Side-chain swaps in a minibinder against Microvirgula TadA

The starting design is a 78-residue minibinder that lays its first helix along a helix and nearby loops of the target, the tRNA(Arg) A34 adenosine deaminase TadA from Microvirgula. All structures and binding outcomes here are computed predictions, and none comes from an assay.

Target sequence: MSTTQPTPSDLDLLRRTVDLSHIAVSRGNKPYAALLADPRGRVVAEAHNTESTSGDPTAHAEINLIRLLKQLDSLPRKALTLYTNCQPNALCVAAILCSGISRVLYAYPHPSTDTGYSQDETIDSTRIIGPLLSVPPTPH

Starting binder sequence: SQNNGGMSKKTAEMYNEILDIQKAYIDFLEIPLPVKTPEEQEANKARFRKYLEEKYEKNKDSKTVRKMVEFLRKEVDQ

In silico complex, binder last:
Amino acid sequence: MSTTQPTPSDLDLLRRTVDLSHIAVSRGNKPYAALLADPRGRVVAEAHNTESTSGDPTAHAEINLIRLLKQLDSLPRKALTLYTNCQPNALCVAAILCSGISRVLYAYPHPSTDTGYSQDETIDSTRIIGPLLSVPPTPH
Amino acid sequence: SQNNGGMSKKTAEMYNEILDIQKAYIDFLEIPLPVKTPEEQEANKARFRKYLEEKYEKNKDSKTVRKMVEFLRKEVDQ
Repeated sequence: MSTTQPTPSDLDLLRRTVDLSHIAVSRGNKPYAALLADPRGRVVAEAHNTESTSGDPTAHAEINLIRLLKQLDSLPRKALTLYTNCQPNALCVAAILCSGISRVLYAYPHPSTDTGYSQDETIDSTRIIGPLLSVPPTPH
Repeated sequence: SQNNGGMSKKTAEMYNEILDIQKAYIDFLEIPLPVKTPEEQEANKARFRKYLEEKYEKNKDSKTVRKMVEFLRKEVDQ
């Protein structure tokens, strides 16, 4: 029994990450954003890519978002869901694992829009985080 | 030559197009919820395929957008 079906609220929150990604682009950054929501679906934190404007190559949307967790000390991290418009890469998956957030949804299953990855260097980030959830249908 | 902080207008437009396609993909995923006859699912797929082909033709000069459309064609047909 899989729980991989997104709810309408999940899809609304994914749309919000796309809207946040437009903001990242308007500021001169790559088109990536992420947010954290509580079990009721309320947004408790948002972030977008700032690699170009900060000069920090690790300033990915997910990393920036996780750096805000100290400001959310009263919320159990296992109750939070991370939403992002694109599947996290290996760096961001490792950071998410360190954060204790266990539920992740993404709208686009692979950052192939960058096409900078070698075909042989693609990392299957879903194998690093066990219960990662995605918007697309399950693979097979 | 003097861009707004290092991102060209062309690059920003391409990124926004990619994001518009991502939002359309989310809308495509939502319509099967709550469900659907096979006819409704096929109509939803046909609408999204048409949208993808329009984006493909509009963006002939962008390999990035065209590769995204090629990937999503396969996802829709799955």

On binder helix 1, Tyr15, Leu19 and Ile26 cover a largely nonpolar strip running from target Pro31 to Leu11, while Lys23, Asp27 and Glu30 form salt bridges with target Asp19 and Arg15. Met68, Phe71 and Leu72 of binder helix 3 gather around target Tyr108. Every swap is in the binder, and each mutant is made from and compared with the reference, the best design so far.

Y25H/L29P/K67Y changes Tyr25 and Leu29, which graze target Pro137, and Lys67, which has no steady partner. The predicted effect on binding is strongly unfavorable, and no reliable pose emerges. Proline lacks a backbone amide hydrogen and may disrupt helix 1.

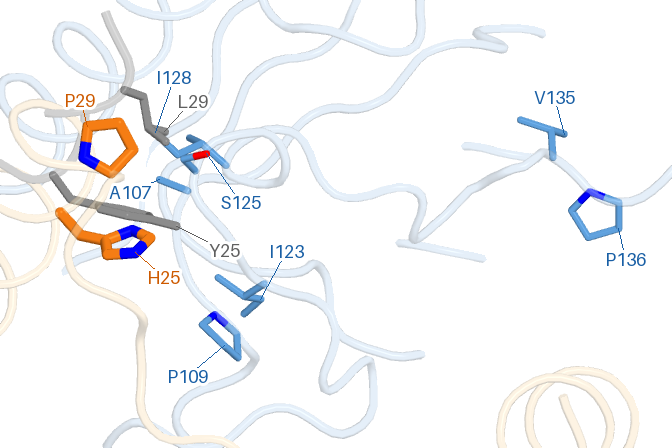
Y25H and L29P near target Ala107 and Pro109, with old side chains gray, new ones orange and target residues blue. In every panel, a dashed line is a polar contact in that particular model; the discussion ignores those that don't recur across predictions.

L19Q/Y25F/L29M replaces Leu19, which nestles among target Val18, Ser21, His22 and Pro31, along with the peripheral Tyr25 and Leu29. Predicted affinity is severely compromised. Gln19 hydrogen-bonds to target Ser21 and His22 but leaves Val18, and binder Asn16 loses His22. The new polar bonds probably cannot repay the lost nonpolar packing.

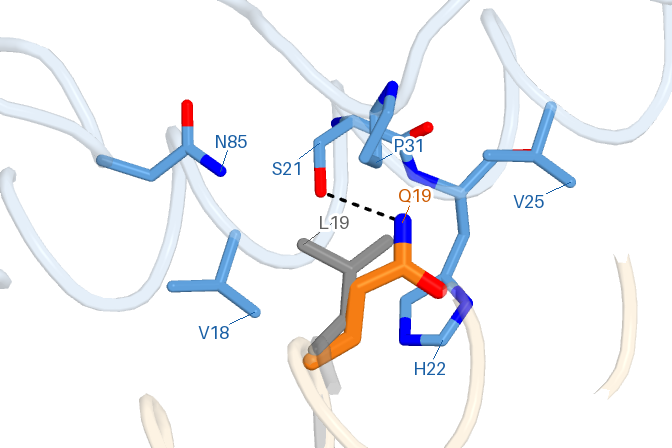
L19Q among target Val18, Ser21, His22 and Pro31.

L19M/Y25V/L33M alters the same two positions on helix 1, Leu19 and Tyr25, plus Leu33, which brushes target Pro6 and Leu11. Our model estimates greatly diminished binding. The pose shifts, and although Met33 gains contacts, Met19 trades target Val18 for Val25. Nonpolar character alone may not suffice at position 19.

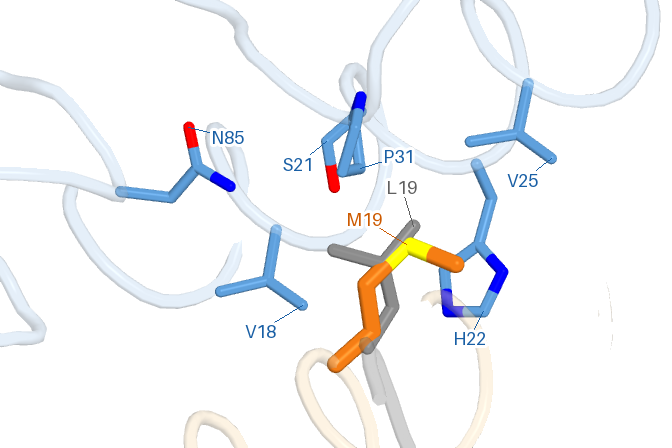
L19M beside target Val18, His22 and Val25.

A12G/L19I/F71P changes Ala12, at the edge of target Val25, Leu19 in its hollow, and Phe71, which rests on target Tyr108 and Pro109. The computed outcome is highly unfavorable. The binder moves, Ile19 misses target Val18 and Ser21, and Pro71 only skims Tyr108. Glycine and proline may also weaken both helices.

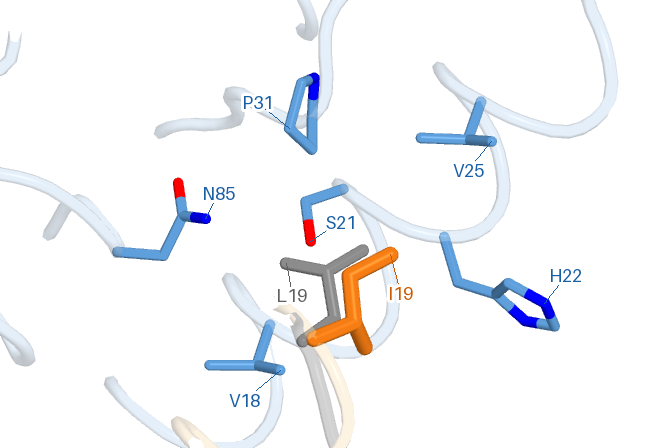
L19I with target Val18, Ser21, His22 and Val25.

N4Y/K23R/E30D involves Asn4, a loop residue without a steady partner, Lys23, which touches target Val18 and pairs with Asp19, and Glu30, which touches target Leu11 and pairs with Arg15. Predicted affinity improves, and this mutant becomes the reference. Tyr4 reaches target Ser26, while Arg23 and Asp30 keep their salt bridges and both lie against target Arg15. The added packing may outweigh the repulsion between the two arginines, though no swap is isolated.

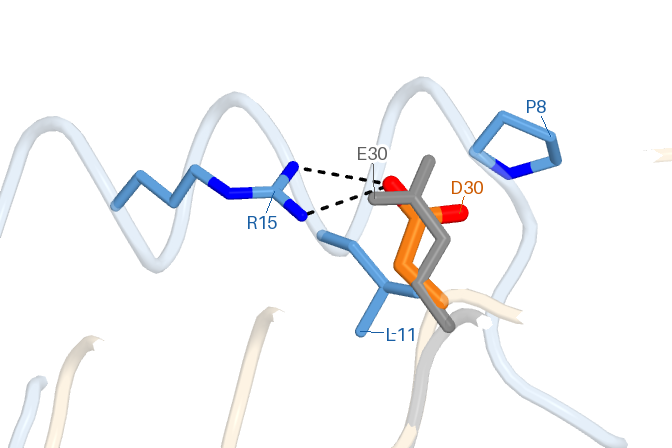
E30D beside target Leu11 and Arg15.

I18S/P34Q/F71Y changes Ile18 and Pro34, both clear of the target, and Phe71, on target Tyr108 and Pro109. Our model estimates essentially unchanged binding, so the reference stays. Tyr71 adds target Pro111 and binder Leu33 meets target Pro8, but these fringe contacts bring no evident net gain.

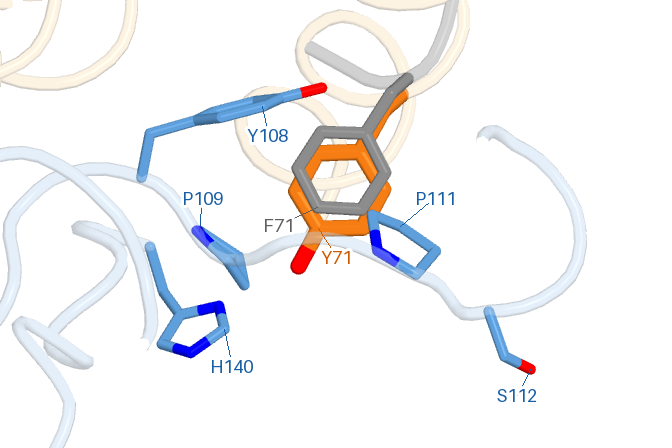
F71Y near target Tyr108, Pro109 and Pro111.

Q2M/I26F/F71Y combines that Phe71 swap with changes to the free loop residue Gln2 and to Ile26, which sits among target Leu11, Leu14, Arg15 and Ala107. The prediction is unfavorable. Met2 finds target Ser26 and Phe26 adds Val18, but binder Arg23 loses its packing on target Arg15 and binder Leu72 leaves Tyr108. The larger ring may crowd the interface.

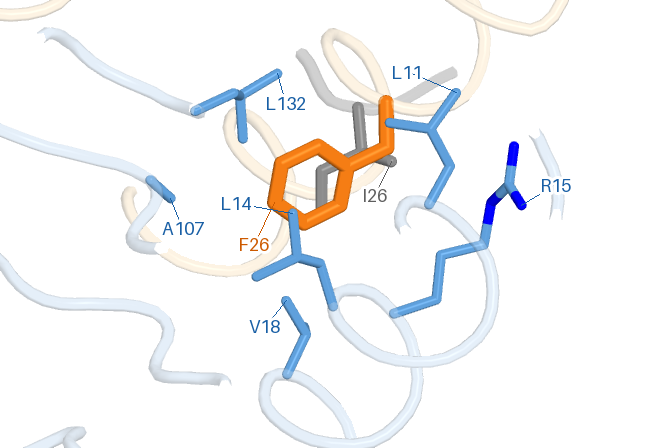
I26F among target Leu11, Leu14, Arg15 and Ala107.

Y4S/Y15T/K67Y replaces Tyr4, on target Ser26, Tyr15, on target Val25 and Pro31, and the unengaged Lys67. Modelled affinity is compromised. Ser4 loses its contact and Tyr67 only grazes the target. Thr15 keeps both partners, but binder Met7 and Leu19 each lose one, suggesting that smaller side chains loosen this end of the interface.

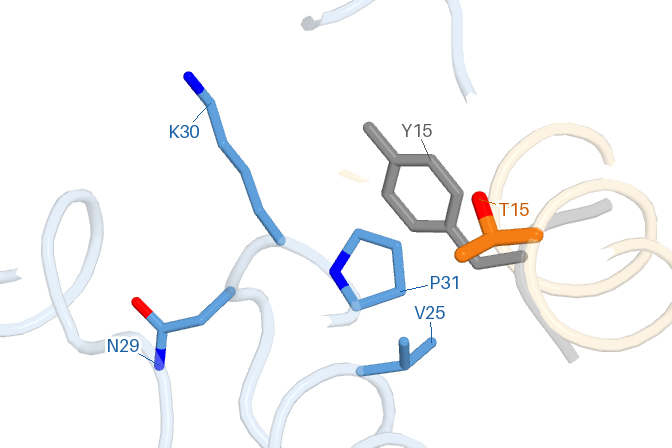
Y15T facing target Val25 and Pro31.

R23Q/Y25W/I26T alters Arg23, paired with target Asp19, Tyr25, just touching target Ala107, and Ile26, in the patch around target Leu14. Our model estimates much weaker binding. Trp25 hydrogen-bonds to the Ala107 backbone, but Gln23 gives up the salt bridge and Thr26 loses Leu14 and Ala107. One hydrogen bond seems poor compensation for both losses.

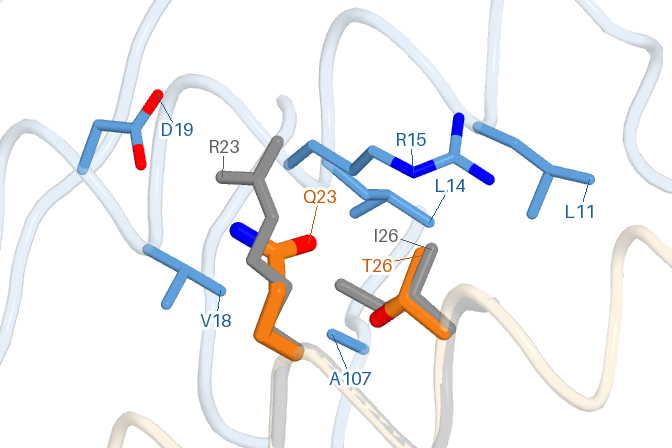
I26T and R23Q opposite target Leu14, Arg15, Asp19 and Ala107.

Y15D/L19A/E75M changes Tyr15 and Leu19, which share target Pro31, and Glu75, which has no steady contact. The predicted effect is very unfavorable, with no dependable pose. Shrinking one side chain and charging the other probably strips the nonpolar cover from target Val18, Val25 and Pro31.

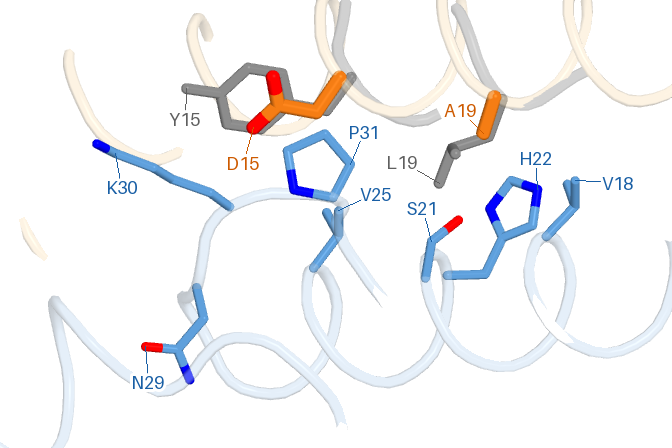
L19A and Y15D by target Val18, Val25 and Pro31.

Y4F/N16L/Y25L replaces Tyr4, on target Ser26, Asn16, hydrogen-bonded to target His22, and Tyr25, beside target Ala107. Predicted affinity is about unaltered, and the reference stands. Phe4 and Leu16 make only glancing contacts, while Leu25 reaches target Ile129. The hydrogen bond appears dispensable, unless the new packing offsets its loss.

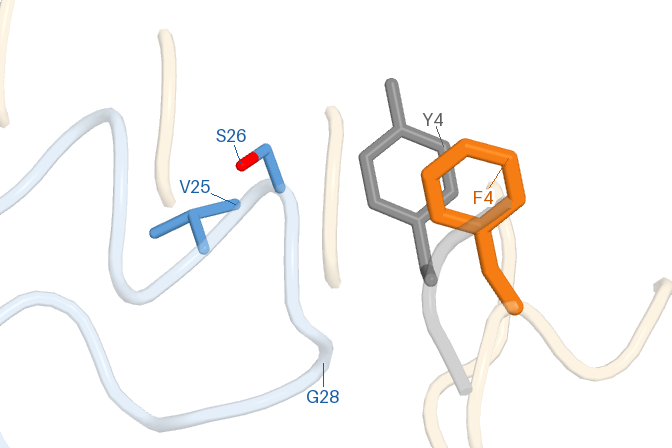
Y4F near target Ser26 and Gly28.

Q2G/L19F/Q78M changes two loop residues without steady contacts, Gln2 and Gln78, and Leu19, between target Val18 and Pro31. Our model estimates sharply diminished binding and gives no trustworthy pose. Since only position 19 was at the interface, the likeliest explanation is that phenylalanine is too bulky there.

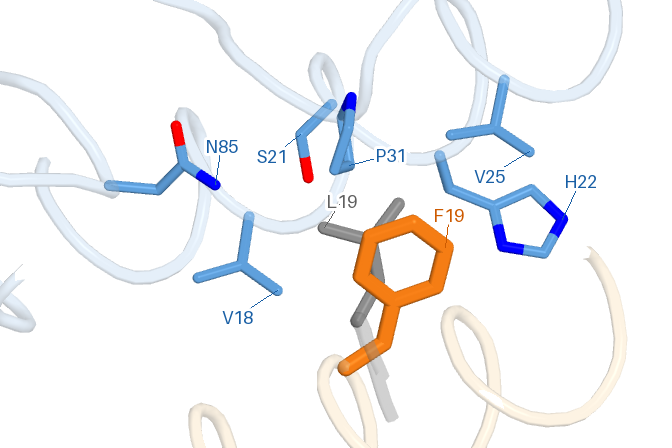
L19F among target Val18, Ser21, His22 and Pro31.

N16R/F71T/E75Y alters Asn16, on target His22, Phe71, on target Tyr108 and Pro109, and the unengaged Glu75. No clear effect is predicted, so the reference is kept. The pose shifts, Arg16 merely brushes His22, and Thr71 retains Tyr108. Tyr75 takes over Pro109, perhaps standing in for the lost ring.

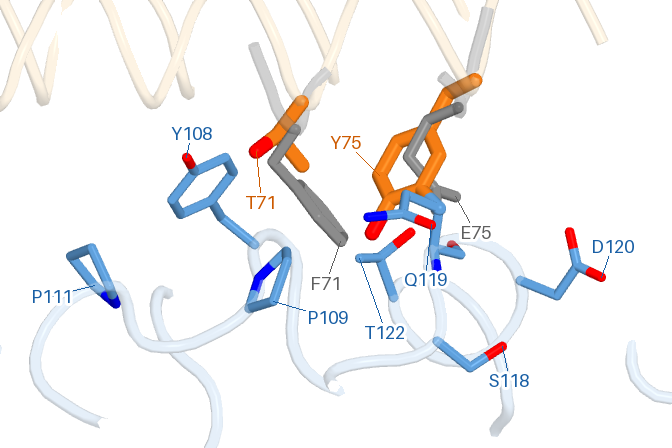
F71T and E75Y near target Tyr108 and Pro109.

L19F/Y25E/E75Y changes Leu19 in its hollow, Tyr25 at the edge of target Ala107, and the free Glu75. Computed affinity is badly compromised, and the binder has no reliable placement. Both Phe19 mutants behave alike despite different accompanying swaps, which strengthens the case for a size limit.

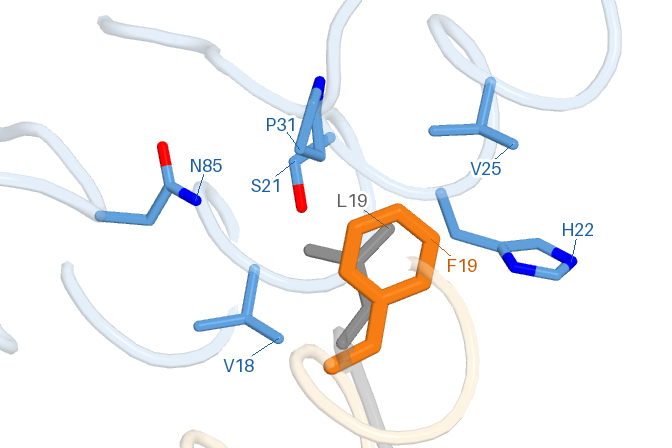
L19F beside target Val18, His22 and Pro31.

P32K/P34Q/F71Y replaces two helix 1 prolines that make no steady target contact, and Phe71, on target Tyr108 and Pro109. Our model estimates stronger binding, and this mutant becomes the reference. Tyr71 keeps the same partners and Lys32 and Gln34 gain none, so the contacts do not explain the result. Removing both prolines may steady the helix. P34Q and F71Y gave no gain alongside I18S, so either P32K helps or I18S masked a benefit.

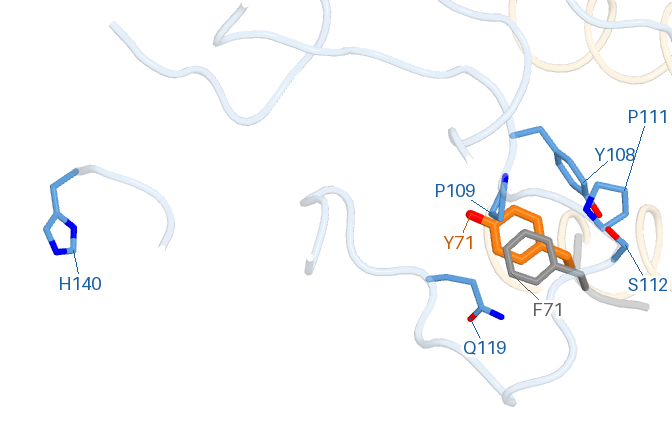
F71Y against target Tyr108 and Pro109.

L19I/R23E/L33E changes Leu19, between target Val18 and Pro31, Arg23, paired with target Asp19, and Leu33, which skims target Leu11. The prediction is strongly unfavorable, and no pose is credible. Glu23 would set a negative charge opposite Asp19, and isoleucine's branching near the backbone may fit the hollow poorly.

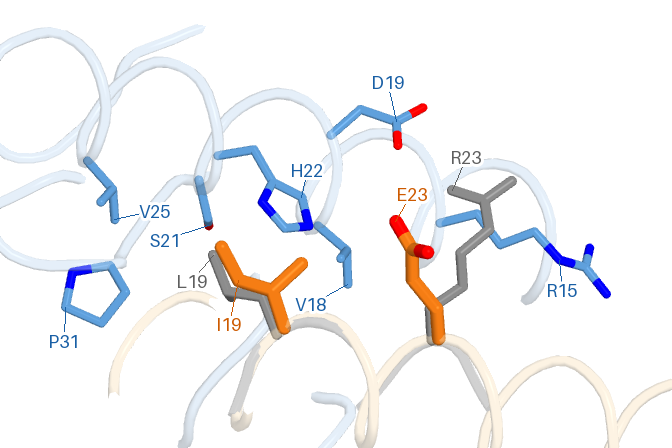
L19I and R23E near target Val18, Asp19 and His22, with the mutant laid onto the reference pose.

D20Y/T64Y/K67Y replaces Asp20 and Lys67, which graze target His22 and Tyr108 respectively, and Thr64, which has no steady partner. Predicted affinity is essentially unaltered, leaving the reference in place. The three tyrosines meet target His22, Asp114 and Pro111, but these rim contacts are probably too exposed to add much.

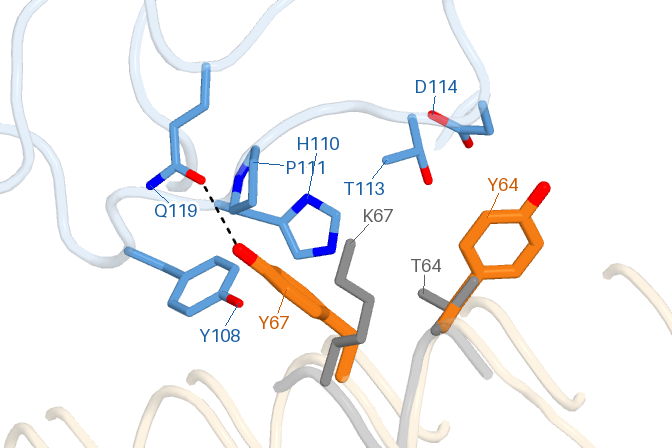
T64Y and K67Y near target Pro111 and Asp114.

Y15V/L19K/Y71L alters Tyr15 and Leu19, both on target Pro31, and Tyr71, on target Tyr108 and Pro109. Our model estimates far weaker binding. The pose shifts, Val15 and Lys19 both leave Pro31, Leu71 hardly reaches Pro109, and binder Met7 loses its contacts. Lys19 hydrogen-bonds to target His22, but its charge probably suits this largely nonpolar site poorly.

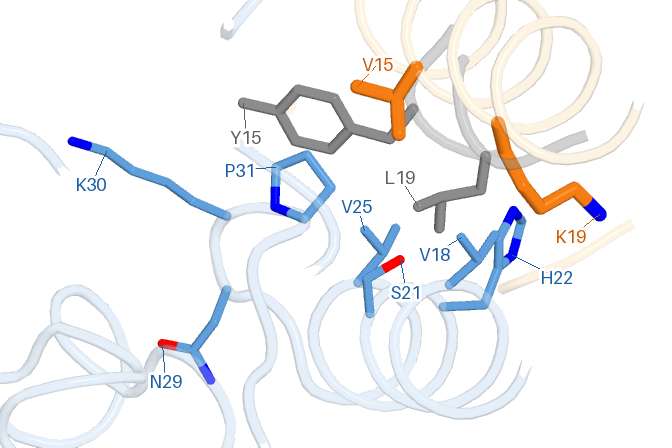
L19K and Y15V by target His22, Val25 and Pro31.

The best design overall carries N4Y/K23R/E30D and P32K/P34Q/F71Y. It is predicted to bind far better than the start, with a confidently modelled interface.

Final binder sequence: SQNYGGMSKKTAEMYNEILDIQRAYIDFLDIKLQVKTPEEQEANKARFRKYLEEKYEKNKDSKTVRKMVEYLRKEVDQ

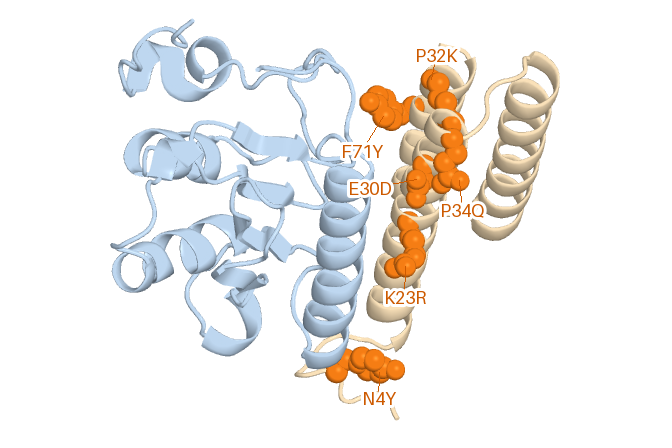
The final complex, with the target pale blue, the binder pale orange and side chains that differ from the start as orange spheres.

Against this target, the predictions favor a continuous nonpolar face on binder helix 1. Leucine at 19 is the clearest preference, since every mutant replacing it fares far worse, although each also carries other swaps. Isoleucine appears to suit position 26, near target Leu14 and Ala107, and a large ring suits position 15, over target Val25 and Pro31. Beside that face, the favored arrangement is a positive residue at 23 for target Asp19 and acidic residues at 27 and 30 for target Arg15.

The best design also holds target Tyr108 with binder Gln22, Met68, Tyr71 and Leu72, and meets the target stretch from Ser26 to Asn29 with binder Tyr4 and Met7. Positions 16, 20, 64 and 67 seem more tolerant, and extra aromatic contacts at the rim bring little by themselves. The predictions argue against polar, charged or differently shaped side chains at 19, shrinking 15, shrinking or enlarging 26, losing the positive charge at 23, and introducing proline into the binding helices.